Researcher: The target is an HPr family phosphocarrier protein from Thermoprotei: MTVEASFKILNRLGLHARPAALFVKTCRKFKSKIVIFKGDRMADAKNILQVLALDVNQGDEIKVVIEGEDEKEAYMEIENLIKKVLPEVDRG

The starting antibody Fv, numbered sequentially along each chain, is: VH: QVQLVQSGAEVKKPGASVKVSCKASGYTSTNLILGWFRQAPGQGLEWIGDIAPSFGLTNYNEIFKGKATMTADTSTNTAYMELSSLRSEDTAVYYCSRMNSRYYPDYWGQGTLVTVSS VL: DIQMTQRPDSLSASVGDRVTMSCKSSQSLSLKRYGINLLTWYQQKPGQPPKLLIYWASKLESGVPDRFSGSGSGTDFTFTISSLQPEDIATYYCQNDYDSPYTFGQGTKVEIK

A model of the two together, with the target as the first chain:
């Protein structure tokens, strides 16, 4: 079973600095394998160096792919993080 | 084109430390990520860790935490890896590499032989 | 940790031969929905650093000759040289890119008869 969804990044710093750290920390809570795509580039969402190298900026679209036993729980928390938490804590 | 030039071979006694350097040139990205690997004589490769110098961030293989310390000097575009409390099984060629945008090592330094012997 | 096992440890073949070697992982390296397997193949010639050949188990890195190929999924992977050339004498390594630590197989050494 696999969950995938696309998100437009709304917060000012995208997935850099503290937003990136919070995103990675959130993903590390789950046992599922979590990867993100920006176009044809991919990052393991639990690896901060890979996430930073993906160079995700405000306004970019990413695809999040989640595979594992807790994939639904991971999706719900990642969706909340991207759509609500990051825009609130990292306002542009 | 990216070039990675490593420091020269070292001979050390057990218990000593060594610091290997890796100077990067010929790149235009501020998001440089360098990987460190080692290869014992006649053996396979081991991933030690990665460093993003511009951010001061590192990611270590757990078995190398406490053994290896990765640092960087962005003003000279030079990364360093220090190995502490050397033992004979730390004898290896140590490589740095550039991690590309897919996070794969596509350019490698020439390697640095570290020999630990009595 | 994910264990990577390569077979055979070494092989000898003639120029022009088809050469095949295997890599097995102790856990699946697959992103099943995407058909992506997070496994990388490297070539290492004597006295040289490794060279990246194949990523995602089957994707050829830019500039790598198309006589090199990779296949397989899940835990079972194969690397093939369709027509062995003298310059292909090397040790070939697979690497797990699925989870840290990013472990390598022990290598398969290819020699010319």
């Amino acid at each position: 079973m696999t969950v995938e969804a696309s998100f437009k990044i709304l917060n000012r710093l995208g997935l850099h600095a503290r937003p990136a750290a919070l995103f990675v920390k959130t993903c590390r809570k789950f046992k599922s394998k979590i990867v993100i795509f920006k176009g044809d580039r991919m990052a393991d969402a639990k690896n901060i160096l890979q996430v930073l190298a993906l160079d995700v900026n405000q306004g970019d679209e990413i695809k999040v792919v989640i595979e594992g036993e807790d994939e639904k729980e991971a999706y719900m928390e990642i969706e909340n993080l991207i759509k609500k938490v990051l825009p609130e804590v990292d306002r542009g | 084109q990216v070039q990675l030039v490593q420091s020269g071979a070292e001979v050390k006694k057990p218990g000593a430390s060594v610091k290997v350097s890796c100077k990067a040139s010929g790149y235009t990205s501020t998001n440089l990520i360098l990987g460190w690997f080692r290869q014992a004589p006649g053996q396979g490769l081991e991933w030690i860790g990665d460093i993003a110098p511009s951010f001061g961030l590192t990611n270590y293989n757990e078995i190398f935490k406490g053994k290896a310390t990765m640092t960087a000097d962005t003003s000279t575009n030079t990364a360093y890896m220090e190995l502490s409390s050397l033992r004979s099984e730390d004898t290896a060629v140590y490589y740095c590499s550039r991690m590309n945008s897919r996070y794969y090592p596509d350019y490698w330094g020439q390697g640095t032989l570290v020999t630990v012997s009595s | 940790d994910i264990q990577m096992t390569q077979r055979p440890d070494s092989l000898s073949a003639s120029v022009g031969d088809r050469v095949t070697m295997s890599c097995k992982s102790s856990q699946s390296l697959s992103l099943k929905r995407y058909g992506i397997n997070l496994l990388t193949w490297y070539q290492q010639k004597p006295g040289q650093p490794p060279k990246l050949l194949i990523y995602w188990a089957s994707k050829l890195e830019s500039g790598v000759p198309d006589r090199f190929s990779g296949s397989g999924s899940g835990t079972d992977f194969t690397f093939t040289i369709s027509s062995l050339q003298p310059e292909d004498i090397a040790t070939y390594y697979c690497q797990n890119d699925y989870d840290s630590p990013y472990t390598f197989g022990q290598g398969t050494k290819v020699e010319i008869k």

Modeller: All structures and binding changes here come from computer prediction, not laboratory measurement.

Researcher: Tighter or looser binding after VH Asp50Leu, Thr58Tyr and Arg102Tyr with VL Tyr98His?

Modeller: Looser, by prediction. Originally, VH Arg102 forms a salt bridge with target Asp40, VL Tyr98 lies against target Lys33, and the other two graze target Leu49. The variant cannot be placed reliably, so the cause is unclear.

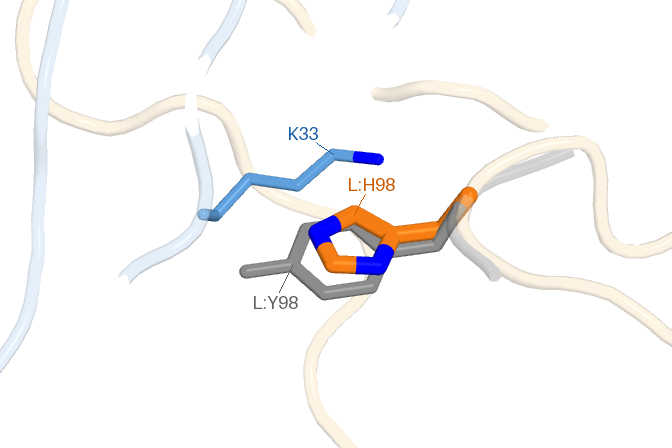
VL Tyr98His overlaid on the earlier pose near target Lys33, with the old side chain gray, the new orange and the target blue. Each close-up shows one of several predicted models, with close polar atoms joined by dashes; the description keeps to bonds found in a majority of the models.

Researcher: Do VH Ile33Val, Asn59Thr and Tyr103Arg with VL Tyr98Leu give the target a stronger partner?

Modeller: No, a weaker one is predicted. All three original VH residues touch the target's helical Leu49. Disturbing that hydrophobic contact may hurt, but the new arrangement is uncertain.

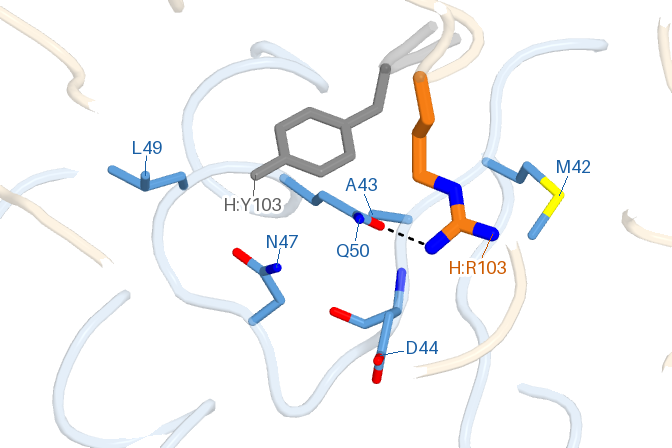
VH Tyr103Arg with target Met42, Asp44, Leu49 and Gln50.

Researcher: Characterise the binding outcome of VH Ile33Glu with Leu57Trp.

Modeller: Impaired binding, as modelled. VH Ile33 rests on target Leu49 and Ala53, where a charge would plausibly be unwelcome, while VH Leu57 only skims that helix. Without a dependable structure or separate variants, neither mutation can be blamed.

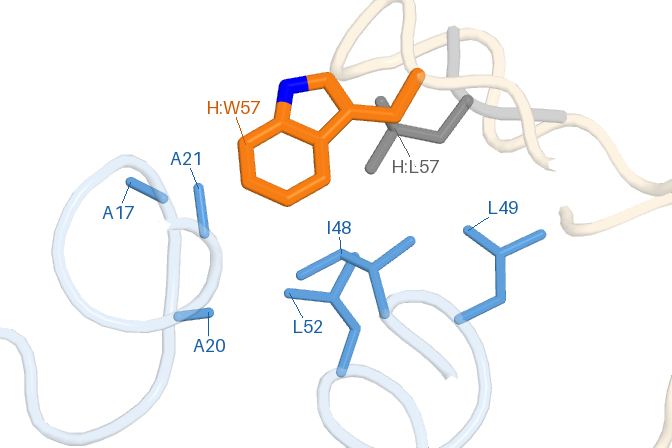
VH Leu57Trp with target Ile48, Leu49 and Leu52.

Researcher: Tighter or looser after VH Ser54Arg?

Modeller: Much tighter in the prediction, making this the current lead. Neither residue at this CDR-H2 position keeps contact with the target, so the effect may be indirect. VH Asn31, Ala52 and Ser101 now meet target Ala53, Leu49 and Arg41 respectively, while VL Tyr102 loses its hydrogen bond to target Asn47.

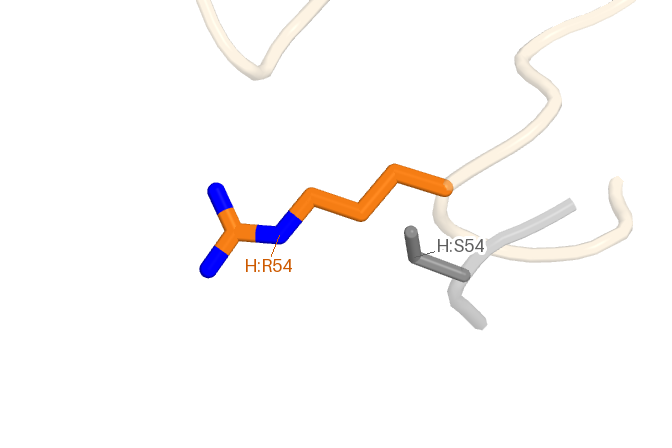
VH Ser54Arg, with no target residue near enough to draw.

Researcher: Do VL Arg33Ala and Tyr34Arg make a stronger partner than the current lead?

Modeller: Yes, a stronger predicted partner, and both carry forward. In CDR-L1, position 33 trades contact with target Thr2 for packing against Val65 and a backbone hydrogen bond to Glu67. VL Arg34 gives up tyrosine's contacts with target Lys63 and Val65, keeps Phe37 and adds a salt bridge to Glu4. Charge pairing and a closer fit may both contribute.

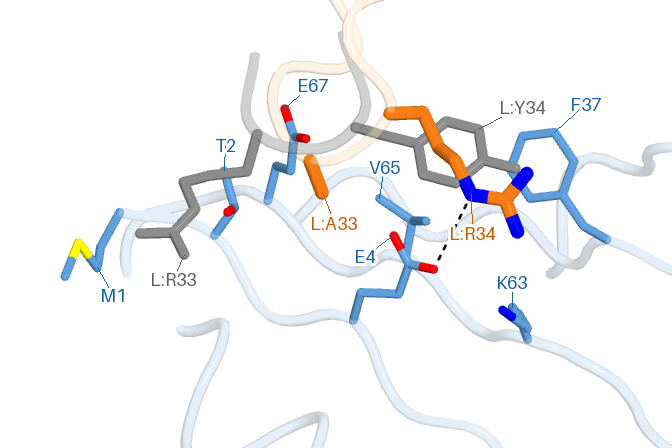
VL Arg33Ala and Tyr34Arg with target Thr2, Glu4, Phe37, Val65 and Glu67.

Researcher: Characterise the outcome of VH Tyr103Leu.

Modeller: Binding is predicted to suffer. This CDR-H3 tyrosine spans target Leu49 and Gln50, whereas leucine reaches only Gln50. VH Ser101 also loses its backbone hydrogen bond to target Met42, and VH Arg102 its packing there, suggesting that tyrosine supports this version of the loop.

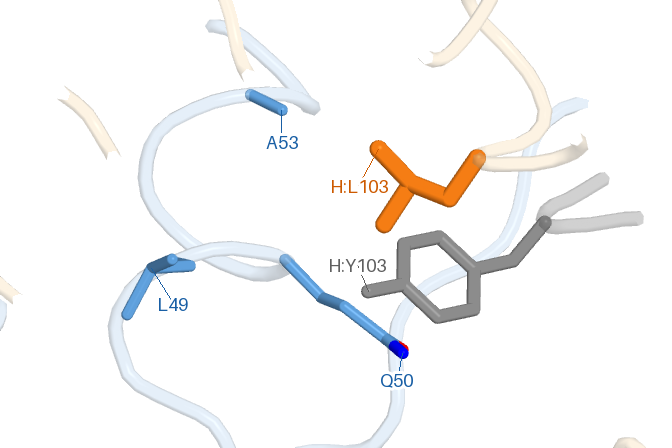
VH Tyr103Leu with target Leu49, Gln50 and Ala53.

Researcher: Tighter or looser after VH Tyr103Ser with VL Ala33Arg, Arg34Trp and Tyr98Asp?

Modeller: Far looser, as computed. VH Ser103 gains hydrogen bonds to target Met42 and Gln50 but leaves Leu49. VL Asp98 pairs with target Lys33 as VL Asp99 lets go. The salt bridge to target Glu4 and VL Ala33's bond to target Glu67 also disappear, so several losses could contribute.

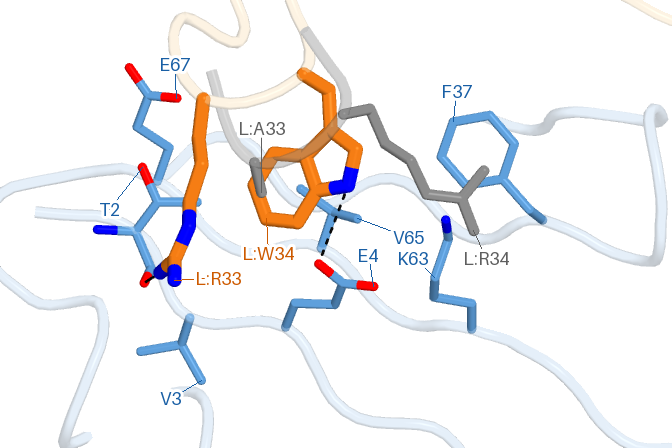
VL Ala33Arg and Arg34Trp with target Thr2, Glu4, Val65 and Glu67.

Researcher: Does VH Ser101Gln give the target a stronger partner?

Modeller: No, an equivalent one by prediction, so serine stays. Both residues lean on target Arg41 and bond backbone to backbone with Met42, a link that needs no particular side chain.

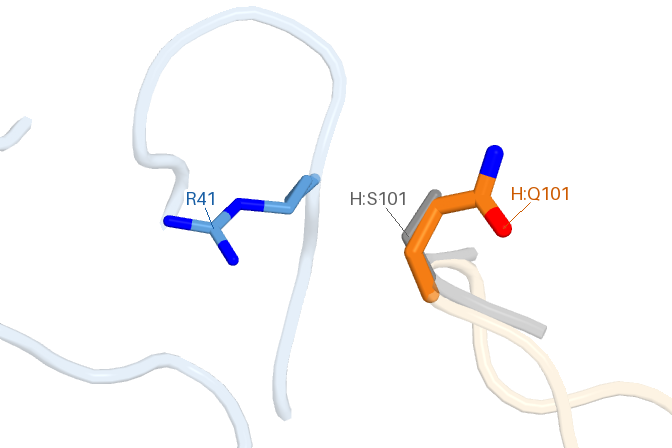
VH Ser101Gln with target Arg41.

Researcher: Characterise the outcome of VH Thr58Ala with VL Tyr98Trp.

Modeller: Impaired binding is expected. VH position 58 still only brushes target Leu49, and tryptophan preserves tyrosine's contacts with target Lys33. Elsewhere, VH Asn59 gains contacts while VH Ala52 and Arg102 lose packing, leaving no clear explanation.

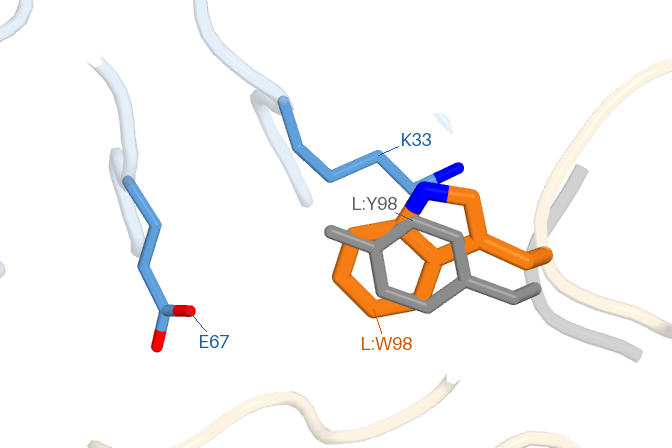
VL Tyr98Trp with target Lys33 and Glu67.

Researcher: Tighter or looser after VL Trp56Glu?

Modeller: Much looser, the prediction says. This CDR-L2 tryptophan lies against target Met42, which glutamate hardly reaches, and VL Ala33 also slips off target Val65. Methionine's nonpolar side chain probably prefers a broad ring to a carboxylate.

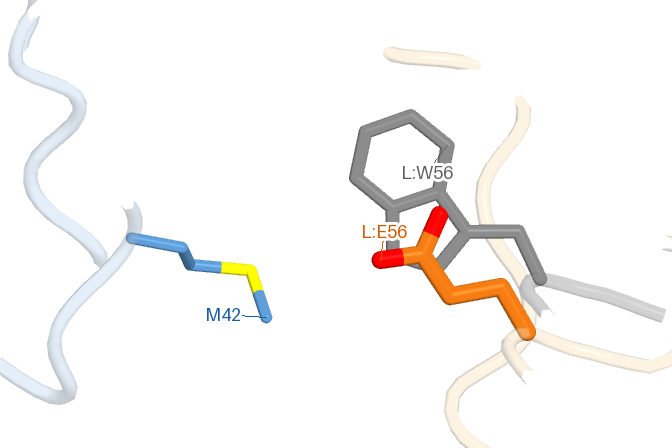
VL Trp56Glu with target Met42.

Researcher: Do VH Leu57Phe and Thr58Gln make a stronger partner?

Modeller: No, a weaker one, as modelled. Phenylalanine adds target Leu52 to the existing Ile48 and Leu49 contacts, while glutamine stays peripheral. However, VH Asn31, Ala52 and Ser101 lose their packing, so the extra bulk may displace neighbouring loops.

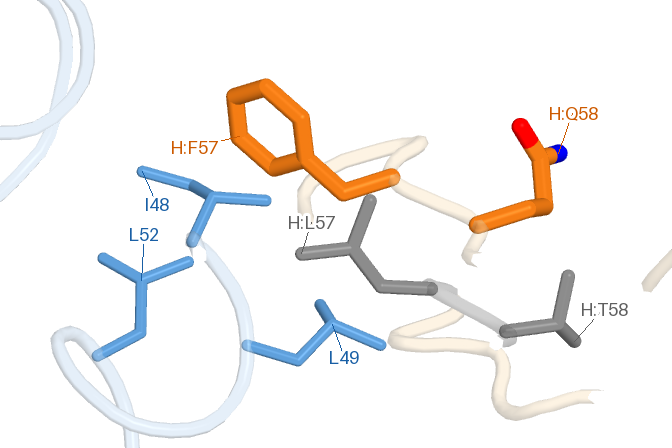
VH Leu57Phe and Thr58Gln with target Ile48, Leu49 and Leu52.

Researcher: Characterise the outcome of VH Asn31Gly.

Modeller: Essentially unchanged predicted binding, so the current lead stands. The CDR-H1 asparagine touches target Ala53 and hydrogen-bonds to its backbone. Glycine scarcely reaches it, which suggests those contacts are dispensable.

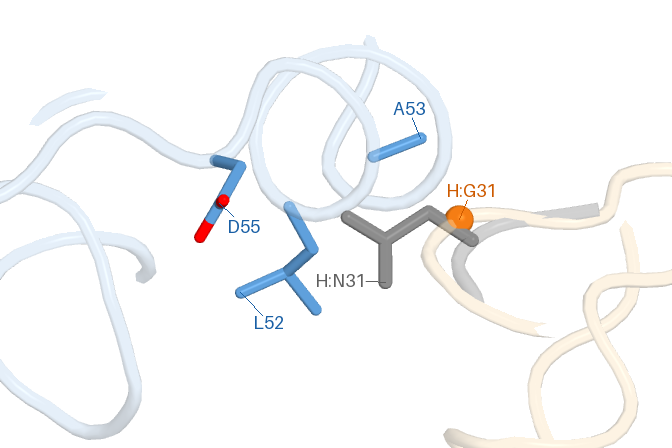
VH Asn31Gly with target Leu52, Ala53 and Asp55.

Researcher: Tighter or looser after VH Arg102Asn?

Modeller: Far looser, by prediction. The shorter, neutral asparagine touches target Arg41 but forfeits the Asp40 salt bridge and Met42 packing. VH Asn31, Ala52 and Ser101 lose packing too, so the cost may involve loop positioning as well as charge.

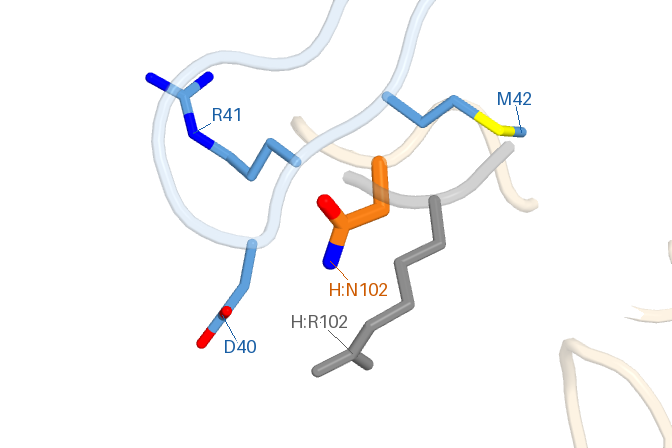
VH Arg102Asn with target Asp40, Arg41 and Met42.

Researcher: Does VH Ala52Leu give the target a stronger partner?

Modeller: No, a comparable one is computed, and it is not kept. Leucine retains target Leu49 and reaches target Leu52, while VH Asn59 also meets target Leu49. The added contact brings no evident benefit.

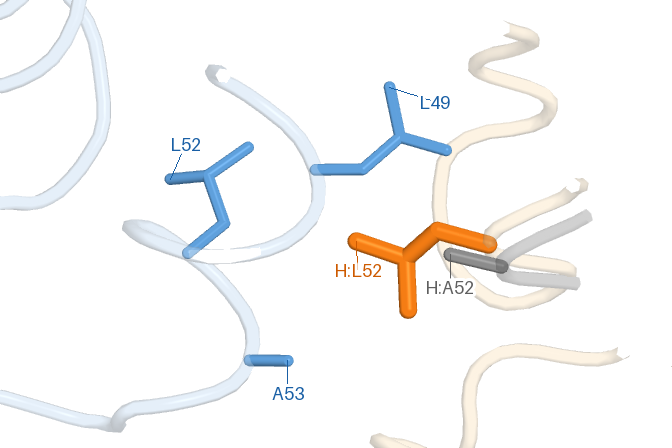
VH Ala52Leu with target Leu49, Leu52 and Ala53.

Researcher: Characterise the outcome of VH Ala52Leu, Pro53Val, Ser101Gln and Tyr103Leu together.

Modeller: Improved predicted binding, and all four carry forward. VH Leu52 again spans target Leu49 and Leu52, while VH Val53, like proline, makes no lasting contact. VH Gln101 adds hydrogen bonds to target Arg41 and the Ala53 backbone, and VH position 103 moves from target Leu49 and Gln50 onto Met42. The gain comes despite losing the salt bridge to target Asp40 and some packing by VH Phe55 and Leu57.

Individually, two of these mutations are neutral and Tyr103Leu is harmful. They may cooperate, but Pro53Val never appears alone, so its share is unknown.

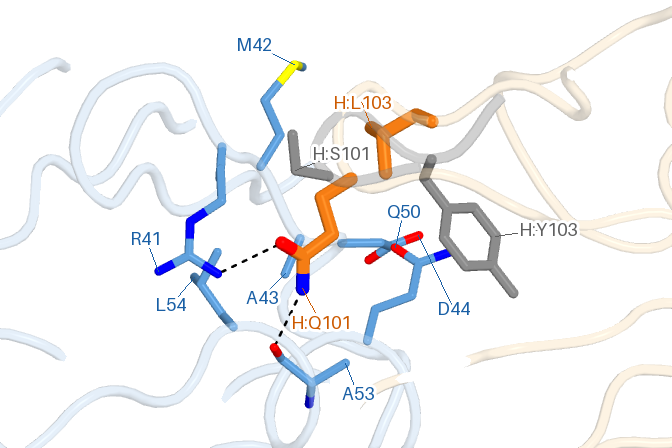
VH Ser101Gln and Tyr103Leu with target Arg41, Met42, Gln50 and Ala53.

Researcher: Which design is best overall?

Modeller: The one carrying VH Ala52Leu, Pro53Val, Ser54Arg, Ser101Gln and Tyr103Leu with VL Arg33Ala and Tyr34Arg. Its interface is confidently modelled, and its predicted binding is far better than at the start: VH: QVQLVQSGAEVKKPGASVKVSCKASGYTSTNLILGWFRQAPGQGLEWIGDILVRFGLTNYNEIFKGKATMTADTSTNTAYMELSSLRSEDTAVYYCSRMNQRLYPDYWGQGTLVTVSS VL: DIQMTQRPDSLSASVGDRVTMSCKSSQSLSLKARGINLLTWYQQKPGQPPKLLIYWASKLESGVPDRFSGSGSGTDFTFTISSLQPEDIATYYCQNDYDSPYTFGQGTKVEIK

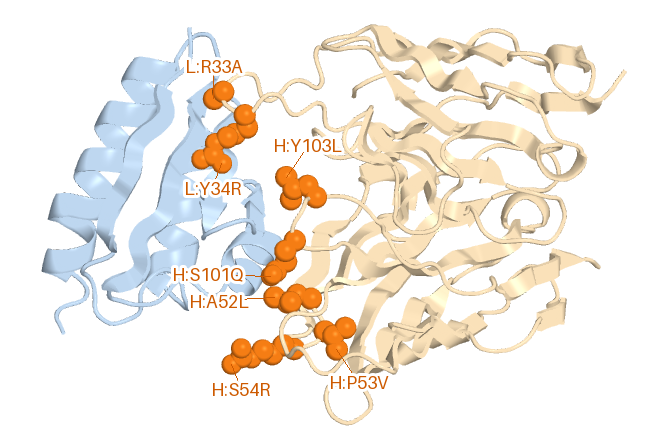
The final complex, with the target pale blue, the binder pale orange and mutated side chains as orange spheres.

Researcher: What does this target want from a binder?

Modeller: The predictions favor nonpolar contact around target Leu49, supplied by VH Ile33, Leu52 and Leu57, and around target Met42, supplied by VL Trp56 and VH Leu103. On the target's strands, they favor a small VL residue 33 by Val65 together with a positive VL residue 34 by Glu4, while VL Tyr98 and Asp99 hold target Lys33.

They also favor arginine at VH 54 and keeping it at VH 102, although the final contacts explain neither. VH Leu52, Gln101 and Leu103 come out ahead only as a set with Val53.

They argue against putting an acid at VL 56, shortening VH 102 to asparagine, enlarging VH 57 and 58 together, or introducing VH Leu103 alone.